# Designing a minibinder for an ArsC family protein

The target is an ArsC family protein from Leptonema illini.

Target sequence: MGIRLYGYRKCGTSNKAEKLFKDAGLDYEFVDITEKAPTVAFLKKVLKQAVNPDGSRSIPLAKLANPSSTTYRELNMKEKLATLKEDELLALLASHSKMIKRPVVTDGERFTVGLNEELFEKIWIKA

Starting binder: SFLDILRELNWTEQDFRNFMMFLRDDYIDLIENSSSPQEIERLRREYRELRREELRQYREYLQ

Predicted starting complex, target first:
Amino acid sequence: MGIRLYGYRKCGTSNKAEKLFKDAGLDYEFVDITEKAPTVAFLKKVLKQAVNPDGSRSIPLAKLANPSSTTYRELNMKEKLATLKEDELLALLASHSKMIKRPVVTDGERFTVGLNEELFEKIWIKA
Amino acid sequence: SFLDILRELNWTEQDFRNFMMFLRDDYIDLIENSSSPQEIERLRREYRELRREELRQYREYLQ
Repeated sequence: MGIRLYGYRKCGTSNKAEKLFKDAGLDYEFVDITEKAPTVAFLKKVLKQAVNPDGSRSIPLAKLANPSSTTYRELNMKEKLATLKEDELLALLASHSKMIKRPVVTDGERFTVGLNEELFEKIWIKA
Repeated sequence: SFLDILRELNWTEQDFRNFMMFLRDDYIDLIENSSSPQEIERLRREYRELRREELRQYREYLQ
């Protein structure tokens, strides 16, 4: 399966990730999460399989949320992250796609969340 | 608080730069979708205050 970059066209980190891929000559498909919101099932895979900068797998759900979004503040997501169950939190992210951390990059086997240039070099560009 | 988020997630400088870029982009999008000059003014003021406060807390986090 090819590389898919889940982002938002008005998002600077998504654009920066696209530039890194284009400069490296990598083919990828851009998926706009505001037009096609990720499913709860997809977000579960991301949580379990995303690679941290230290090489470890599985990220906390808090890292899949974008705390800079106005929706994050309006919903009091900090409190909800401490009190709600995983499926409830993932449903909130799926229904408010701008609250999802961007970019999410995957080829079906490997997953990364957010823009980290060293991680992108290791995982996507130089392997 | 923002400082609590920084500490709980062990943010790097790159994480913070990305956060500030997300904040700016979110407010640009809100302003572009607004038809009210009063709302636009409010959104700009809100962004400036958030940016200032979050920069201050990030500097505290680095100490």

All structures here are computed models, and the outcomes drawn from them are predictions, not measurements.

## Binder helices 1 and 2

Does Y27I, in helix 2, make a better or a worse binder? The starting design, our first baseline, has no reliable placement on the target, so its residues have no known contacts.

Prediction: A worse binder. Replacing the aromatic ring with a branched aliphatic side chain leaves the placement uncertain, and no contacts explain the decline.

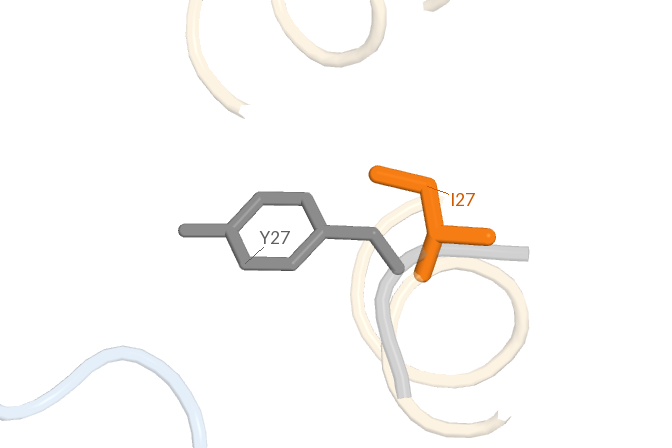
Y27I, with the old side chain gray and the new one orange; target residues, blue in other close-ups, are too distant to be drawn. In every panel, a dashed line is a polar contact in that particular model; the description keeps to bonds found in a majority of the models.

If Q14E added a negative charge to helix 2, would the complex be more or less stable?

Prediction: About equally stable. Glutamate is close to glutamine in size, and the binder still has no clear position. The baseline keeps Q14.

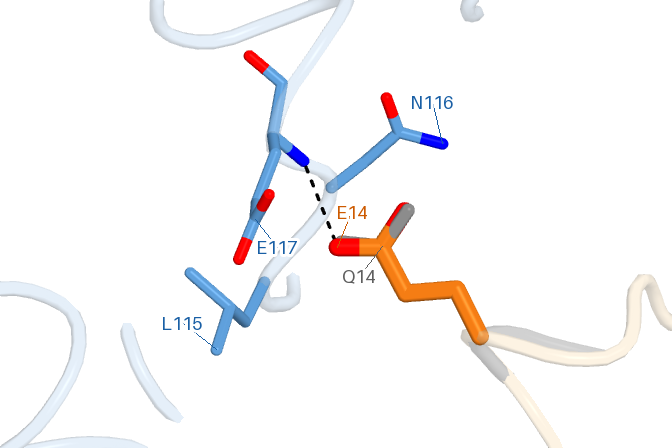
Q14E beside target L115, N116 and E117.

What is the effect on binding of E8A/L23N, which removes a charge from helix 1 and makes a hydrophobic site in helix 2 polar?

Prediction: Negative. No dependable complex emerges, and the two edits' effects cannot be separated.

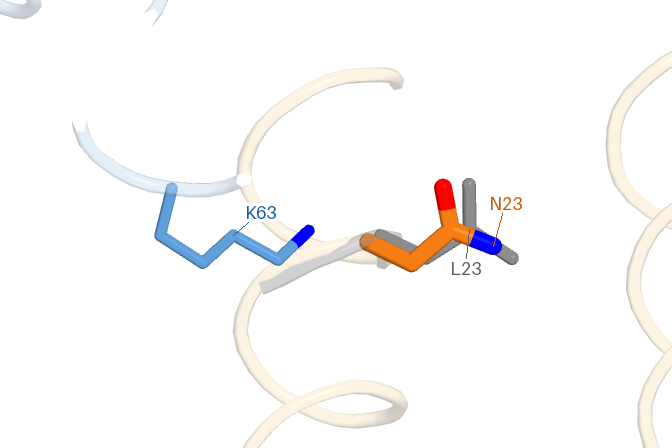
L23N near target K63.

True or false: D4N/D29Y, which removes an acid from each of helices 1 and 2, is expected to bind less tightly than the baseline?

Prediction: True, it binds less tightly. With the docking unresolved, the loss cannot be traced to either site.

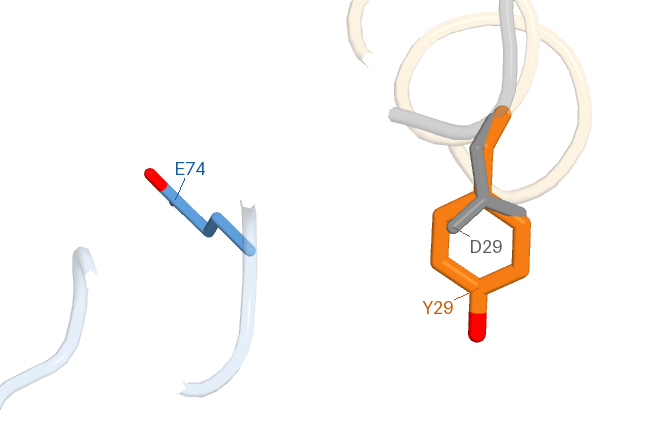
D29Y near target E74.

Is the binder better or worse with F19M/Y27T, which takes two aromatic rings out of helix 2?

Prediction: Worse. Both variants lacking Y27 fall behind, which may mean the tyrosine is useful, but F19M could contribute and there are no trustworthy contacts to consult.

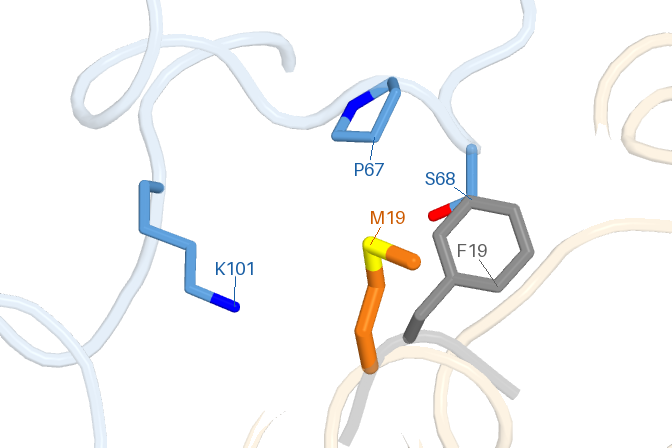
F19M with target P67, S68 and K101.

Would the complex be more or less stable with D4E/M21E, which lengthens an acid in helix 1 and introduces another in helix 2?

Prediction: Less stable. Losing the hydrophobic methionine might matter, but the binder remains unplaced and neither edit is tested alone.

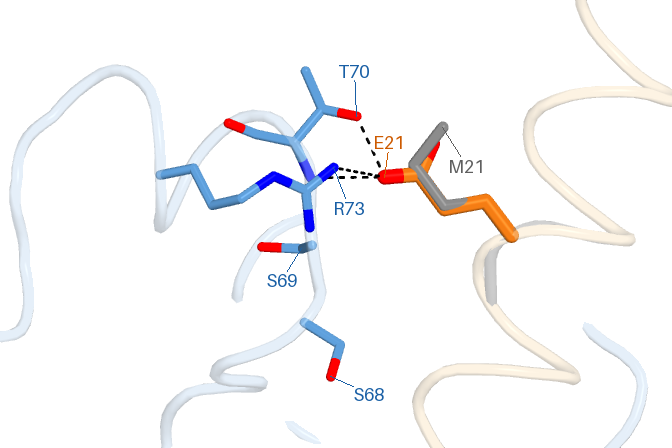
M21E with target S68, S69, T70 and R73.

How does D4Y, an acid-to-aromatic swap in helix 1, affect binding?

Prediction: Negatively. Here the cost belongs to position 4 alone, although the model is too uncertain to show why. The starting design remains the baseline.

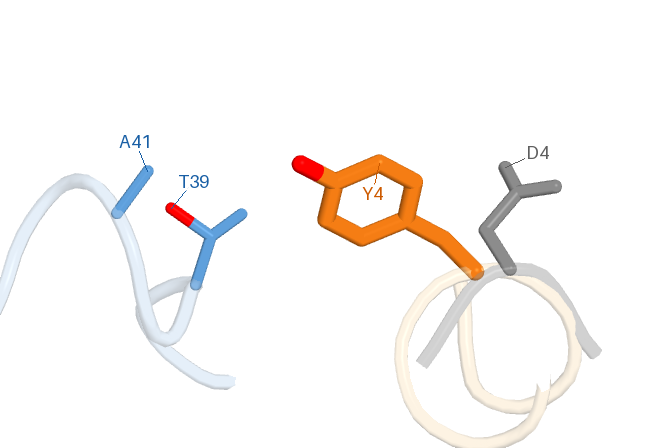
D4Y near target T39 and A41.

True or false: F22D, which replaces a phenylalanine of unknown contacts midway along helix 2, weakens predicted binding?

Prediction: False; it binds far more tightly. The binder now takes a defined position, with D22 hydrogen bonding to target T13. A small carboxylate probably suits this polar spot near the start of a target helix, where phenylalanine could offer no such bond. F22D joins the baseline.

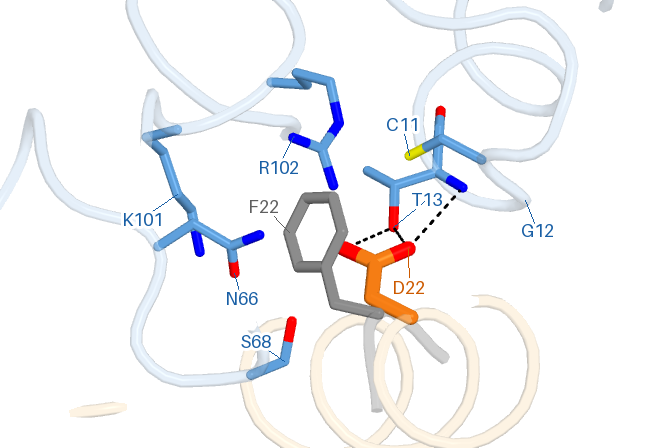
F22D among target C11, G12, T13, S68, K101 and R102.

## Around target T13, K78 and K10

Does D22T/D26Y make the binder better or worse? In helix 2, D22 bonds to target T13, while D26 only grazes target S68, S69 and T70.

Prediction: Far worse. The binder loses its defined position. Removing the D22 carboxylate is a plausible cause, but so is crowding by the new tyrosine.

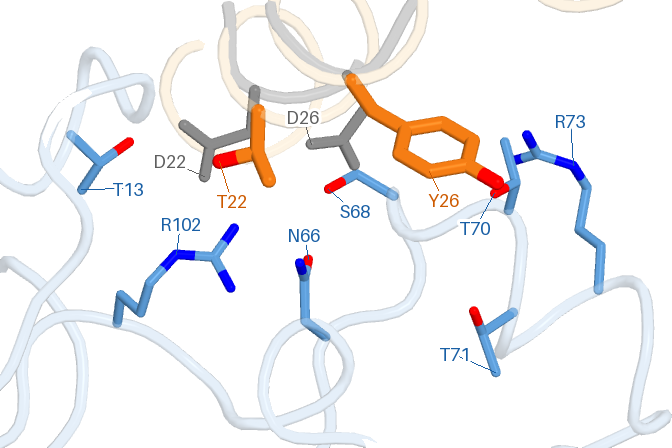
D22T/D26Y with target T13, S68, T70, R73 and R102.

Binder E8, in helix 1, forms a salt bridge with target K78. Would E8N leave the complex more or less stable?

Prediction: About equally stable. N8 finds no lasting partner, and binder N18 also loses its hydrogen bond to target K16. The salt bridge appears dispensable, perhaps because water competes well for both charges. The baseline keeps E8.

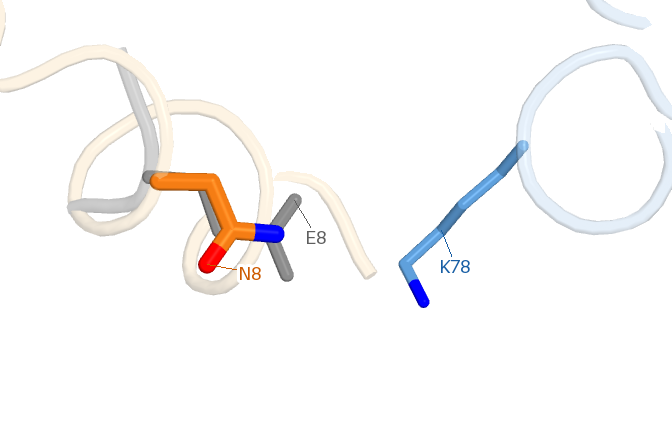
E8N beside target K78.

What does D29E do to binding? In helix 2, D29 hydrogen bonds to target Y8, rests against target K10, and forms salt bridges with target K10 and K98.

Prediction: The effect is positive. E29 keeps all these interactions and also lies against Y8. The extra methylene probably improves the fit while preserving the charge that suits the lysines. D29E is carried forward.

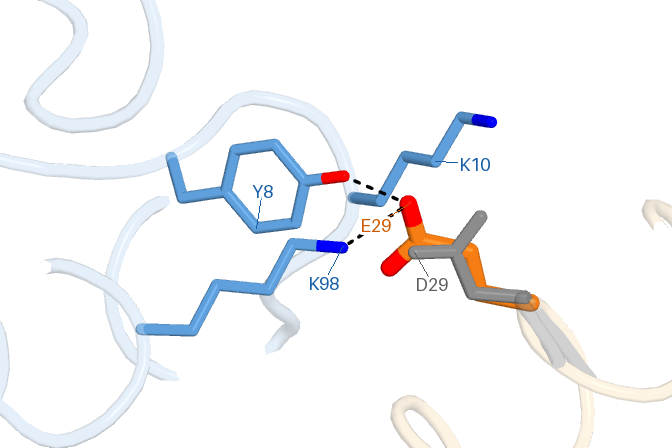
D29E with target Y8, K10 and K98.

Binder I5, in helix 1, sits against target Y72 and K78. True or false: I5W is expected to bind less tightly than the baseline?

Prediction: True. Tryptophan keeps those partners and adds target A62, P67 and L81, but binder L9 loses touch with A62. The bulky ring may gain its contacts at the expense of its neighbour's fit.

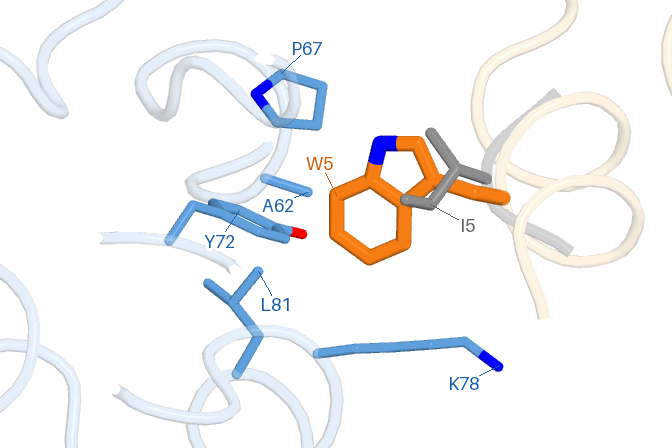
I5W among target A62, P67, Y72, K78 and L81.

Binder D25, in helix 2, hydrogen bonds to the backbone of target G12. Does D25S give a better or a worse binder?

Prediction: Neither; it stays comparable. Serine makes the same bond, suggesting that charge is not essential here. Binder D22 gains a bond to the G12 backbone, while binder M21 loses contact with target K16. D25 stays in the baseline.

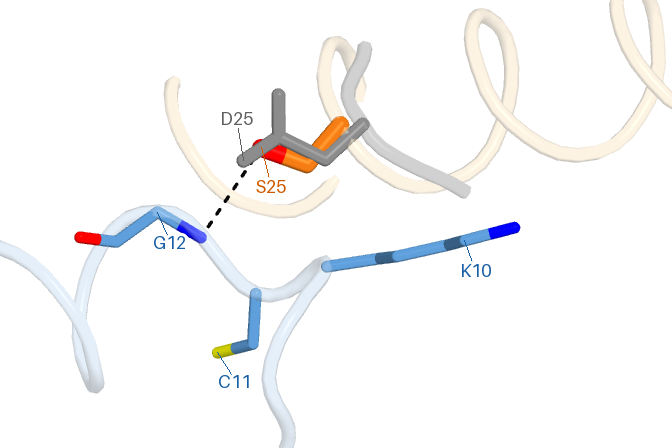
D25S beside target K10, C11 and G12.

## Along the target loops at S68 and N116

Would Q14E/F19H, both in helix 2, make the complex more or less stable? Q14 touches target N116 and bonds to the backbone of target E117; F19 lies against target P67 and S68.

Prediction: More stable. H19 retains the packing and adds hydrogen bonds to S68, one involving backbone. E14 keeps the glutamine's contacts but sits near the like charge of E117, and binder N18 loses a bond to the backbone of target L115.

Histidine's polar ring is a plausible source of the gain, but Q14E was neutral only in the starting design, so neither edit is isolated here. Both enter the baseline.

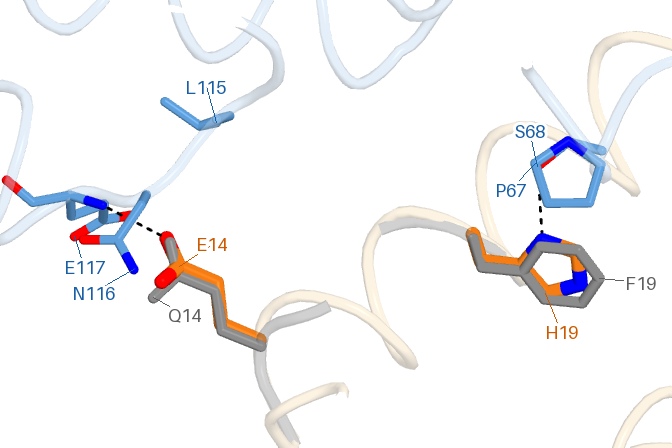
Q14E/F19H with target P67, S68, L115, N116 and E117.

Binder D26, in helix 2, now hydrogen bonds to the backbone and side chain of target T70. What is the effect of D26E on binding?

Prediction: Negative. E26 keeps those bonds, presses against T70 and gains a salt bridge with target K98, yet binder M21 loses contact with target K16. The longer side chain may nudge the helix out of its preferred seat.

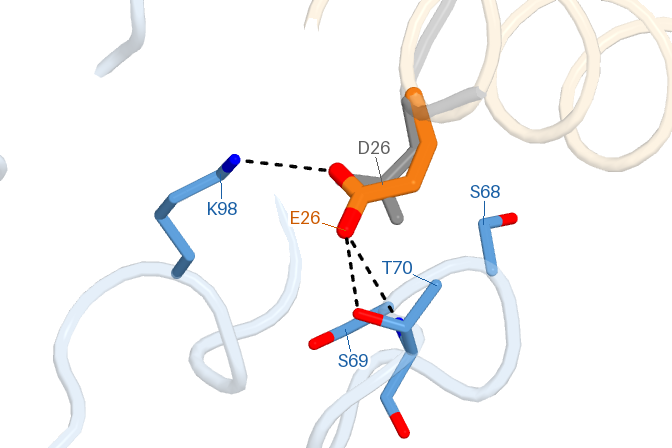
D26E with target S68, S69, T70 and K98.

True or false: L23F/D26E loosens predicted binding? In the baseline's helix 2, L23 rests on target S68 and D26 bonds to target T70.

Prediction: True. F23 only brushes target S68 and R73. E26 bonds to and packs against T70 without the K98 bridge, and binder E46 gains a salt bridge with R73. Since D26E is unfavorable alone, the role of L23F is unclear.

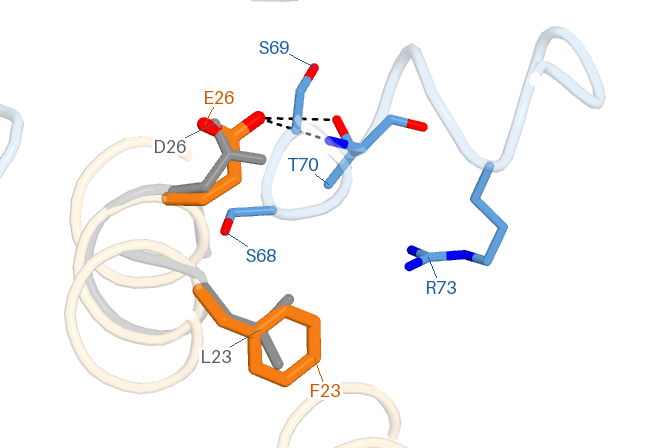
L23F/D26E with target S68, S69, T70 and R73.

## Beside target R73, K10 and K98

Binder L50, in helix 3, leans on target R73. Does L50E turn this into a better or a worse binder?

Prediction: A far worse binder. E50 keeps that contact and adds a salt bridge to R73, but binder M21 comes away from target T13 and K16. The local contacts do not explain so large a drop; leucine may help hold the binder's helices together.

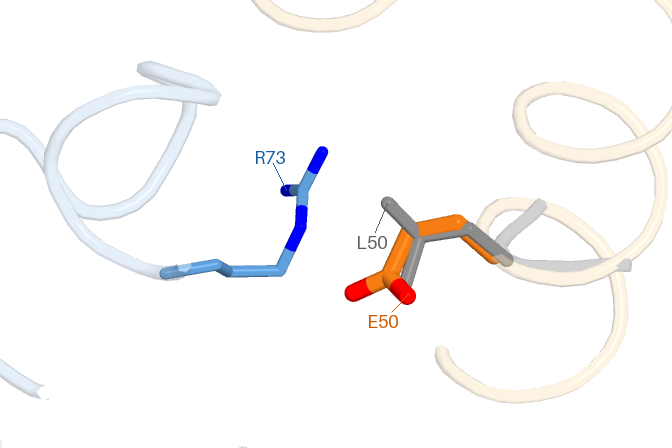
L50E beside target R73.

Would the complex be more or less stable with E29Y? In helix 2, E29 contacts target Y8 and K10, hydrogen bonding to Y8 and pairing its charge with target K10 and K98.

Prediction: Far less stable. The binder can no longer be placed reliably. Tyrosine cannot form the salt bridges that either acid makes here, and these probably help anchor the helix.

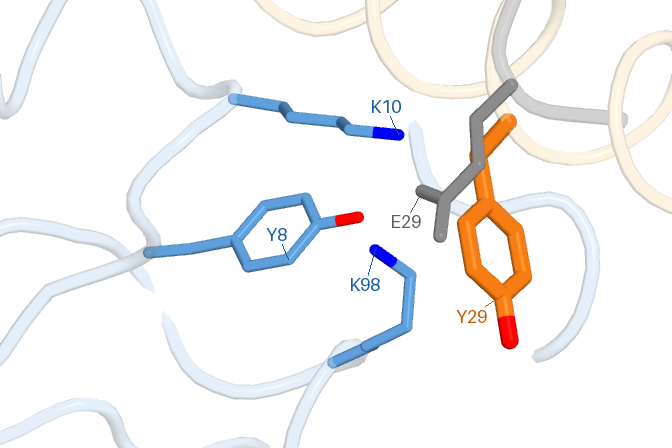
E29Y with target Y8, K10 and K98.

## The whole interface

The best design is Q14E/F19H/F22D/D29E. It has a confidently modelled interface and is predicted to bind far better than the start.

Final sequence: SFLDILRELNWTEEDFRNHMMDLRDDYIELIENSSSPQEIERLRREYRELRREELRQYREYLQ

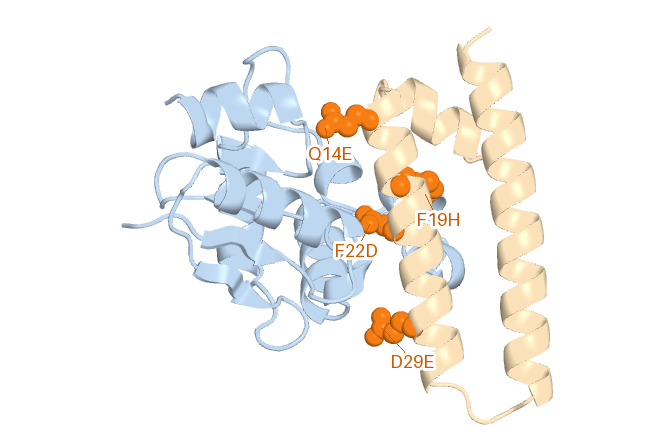
The final complex, with the target pale blue, the binder pale orange and the side chains changed from the start as orange spheres.

What does this target want from a binder? The predictions favor a helix 2 with polar groups of well-matched length. Foremost are aspartate at position 22, bonding to the backbone and side chain of target T13, and glutamate at 29, reaching target Y8, K10 and K98. Position 26 prefers aspartate to glutamate beside target T70, while position 25 accepts aspartate or serine at target G12. Histidine at 19, introduced together with E14, offers both packing and hydrogen bonds at target S68.

Hydrophobic contacts surround these bonds. Binder I5, L9 and W11 cover the target patch of A62, P67 and Y72; binder M21 lies on target G12, T13 and K16; and binder L50 meets target R73, which also hydrogen bonds to binder Y27.

The predictions argue against aromatic residues at 22 and 29, tryptophan at 5 and glutamate at 50, and, in the starting design, against D4Y and Y27I. They favor preserving the overall fit, since several variants that gain a salt bridge or extra packing lose contacts elsewhere and fare worse.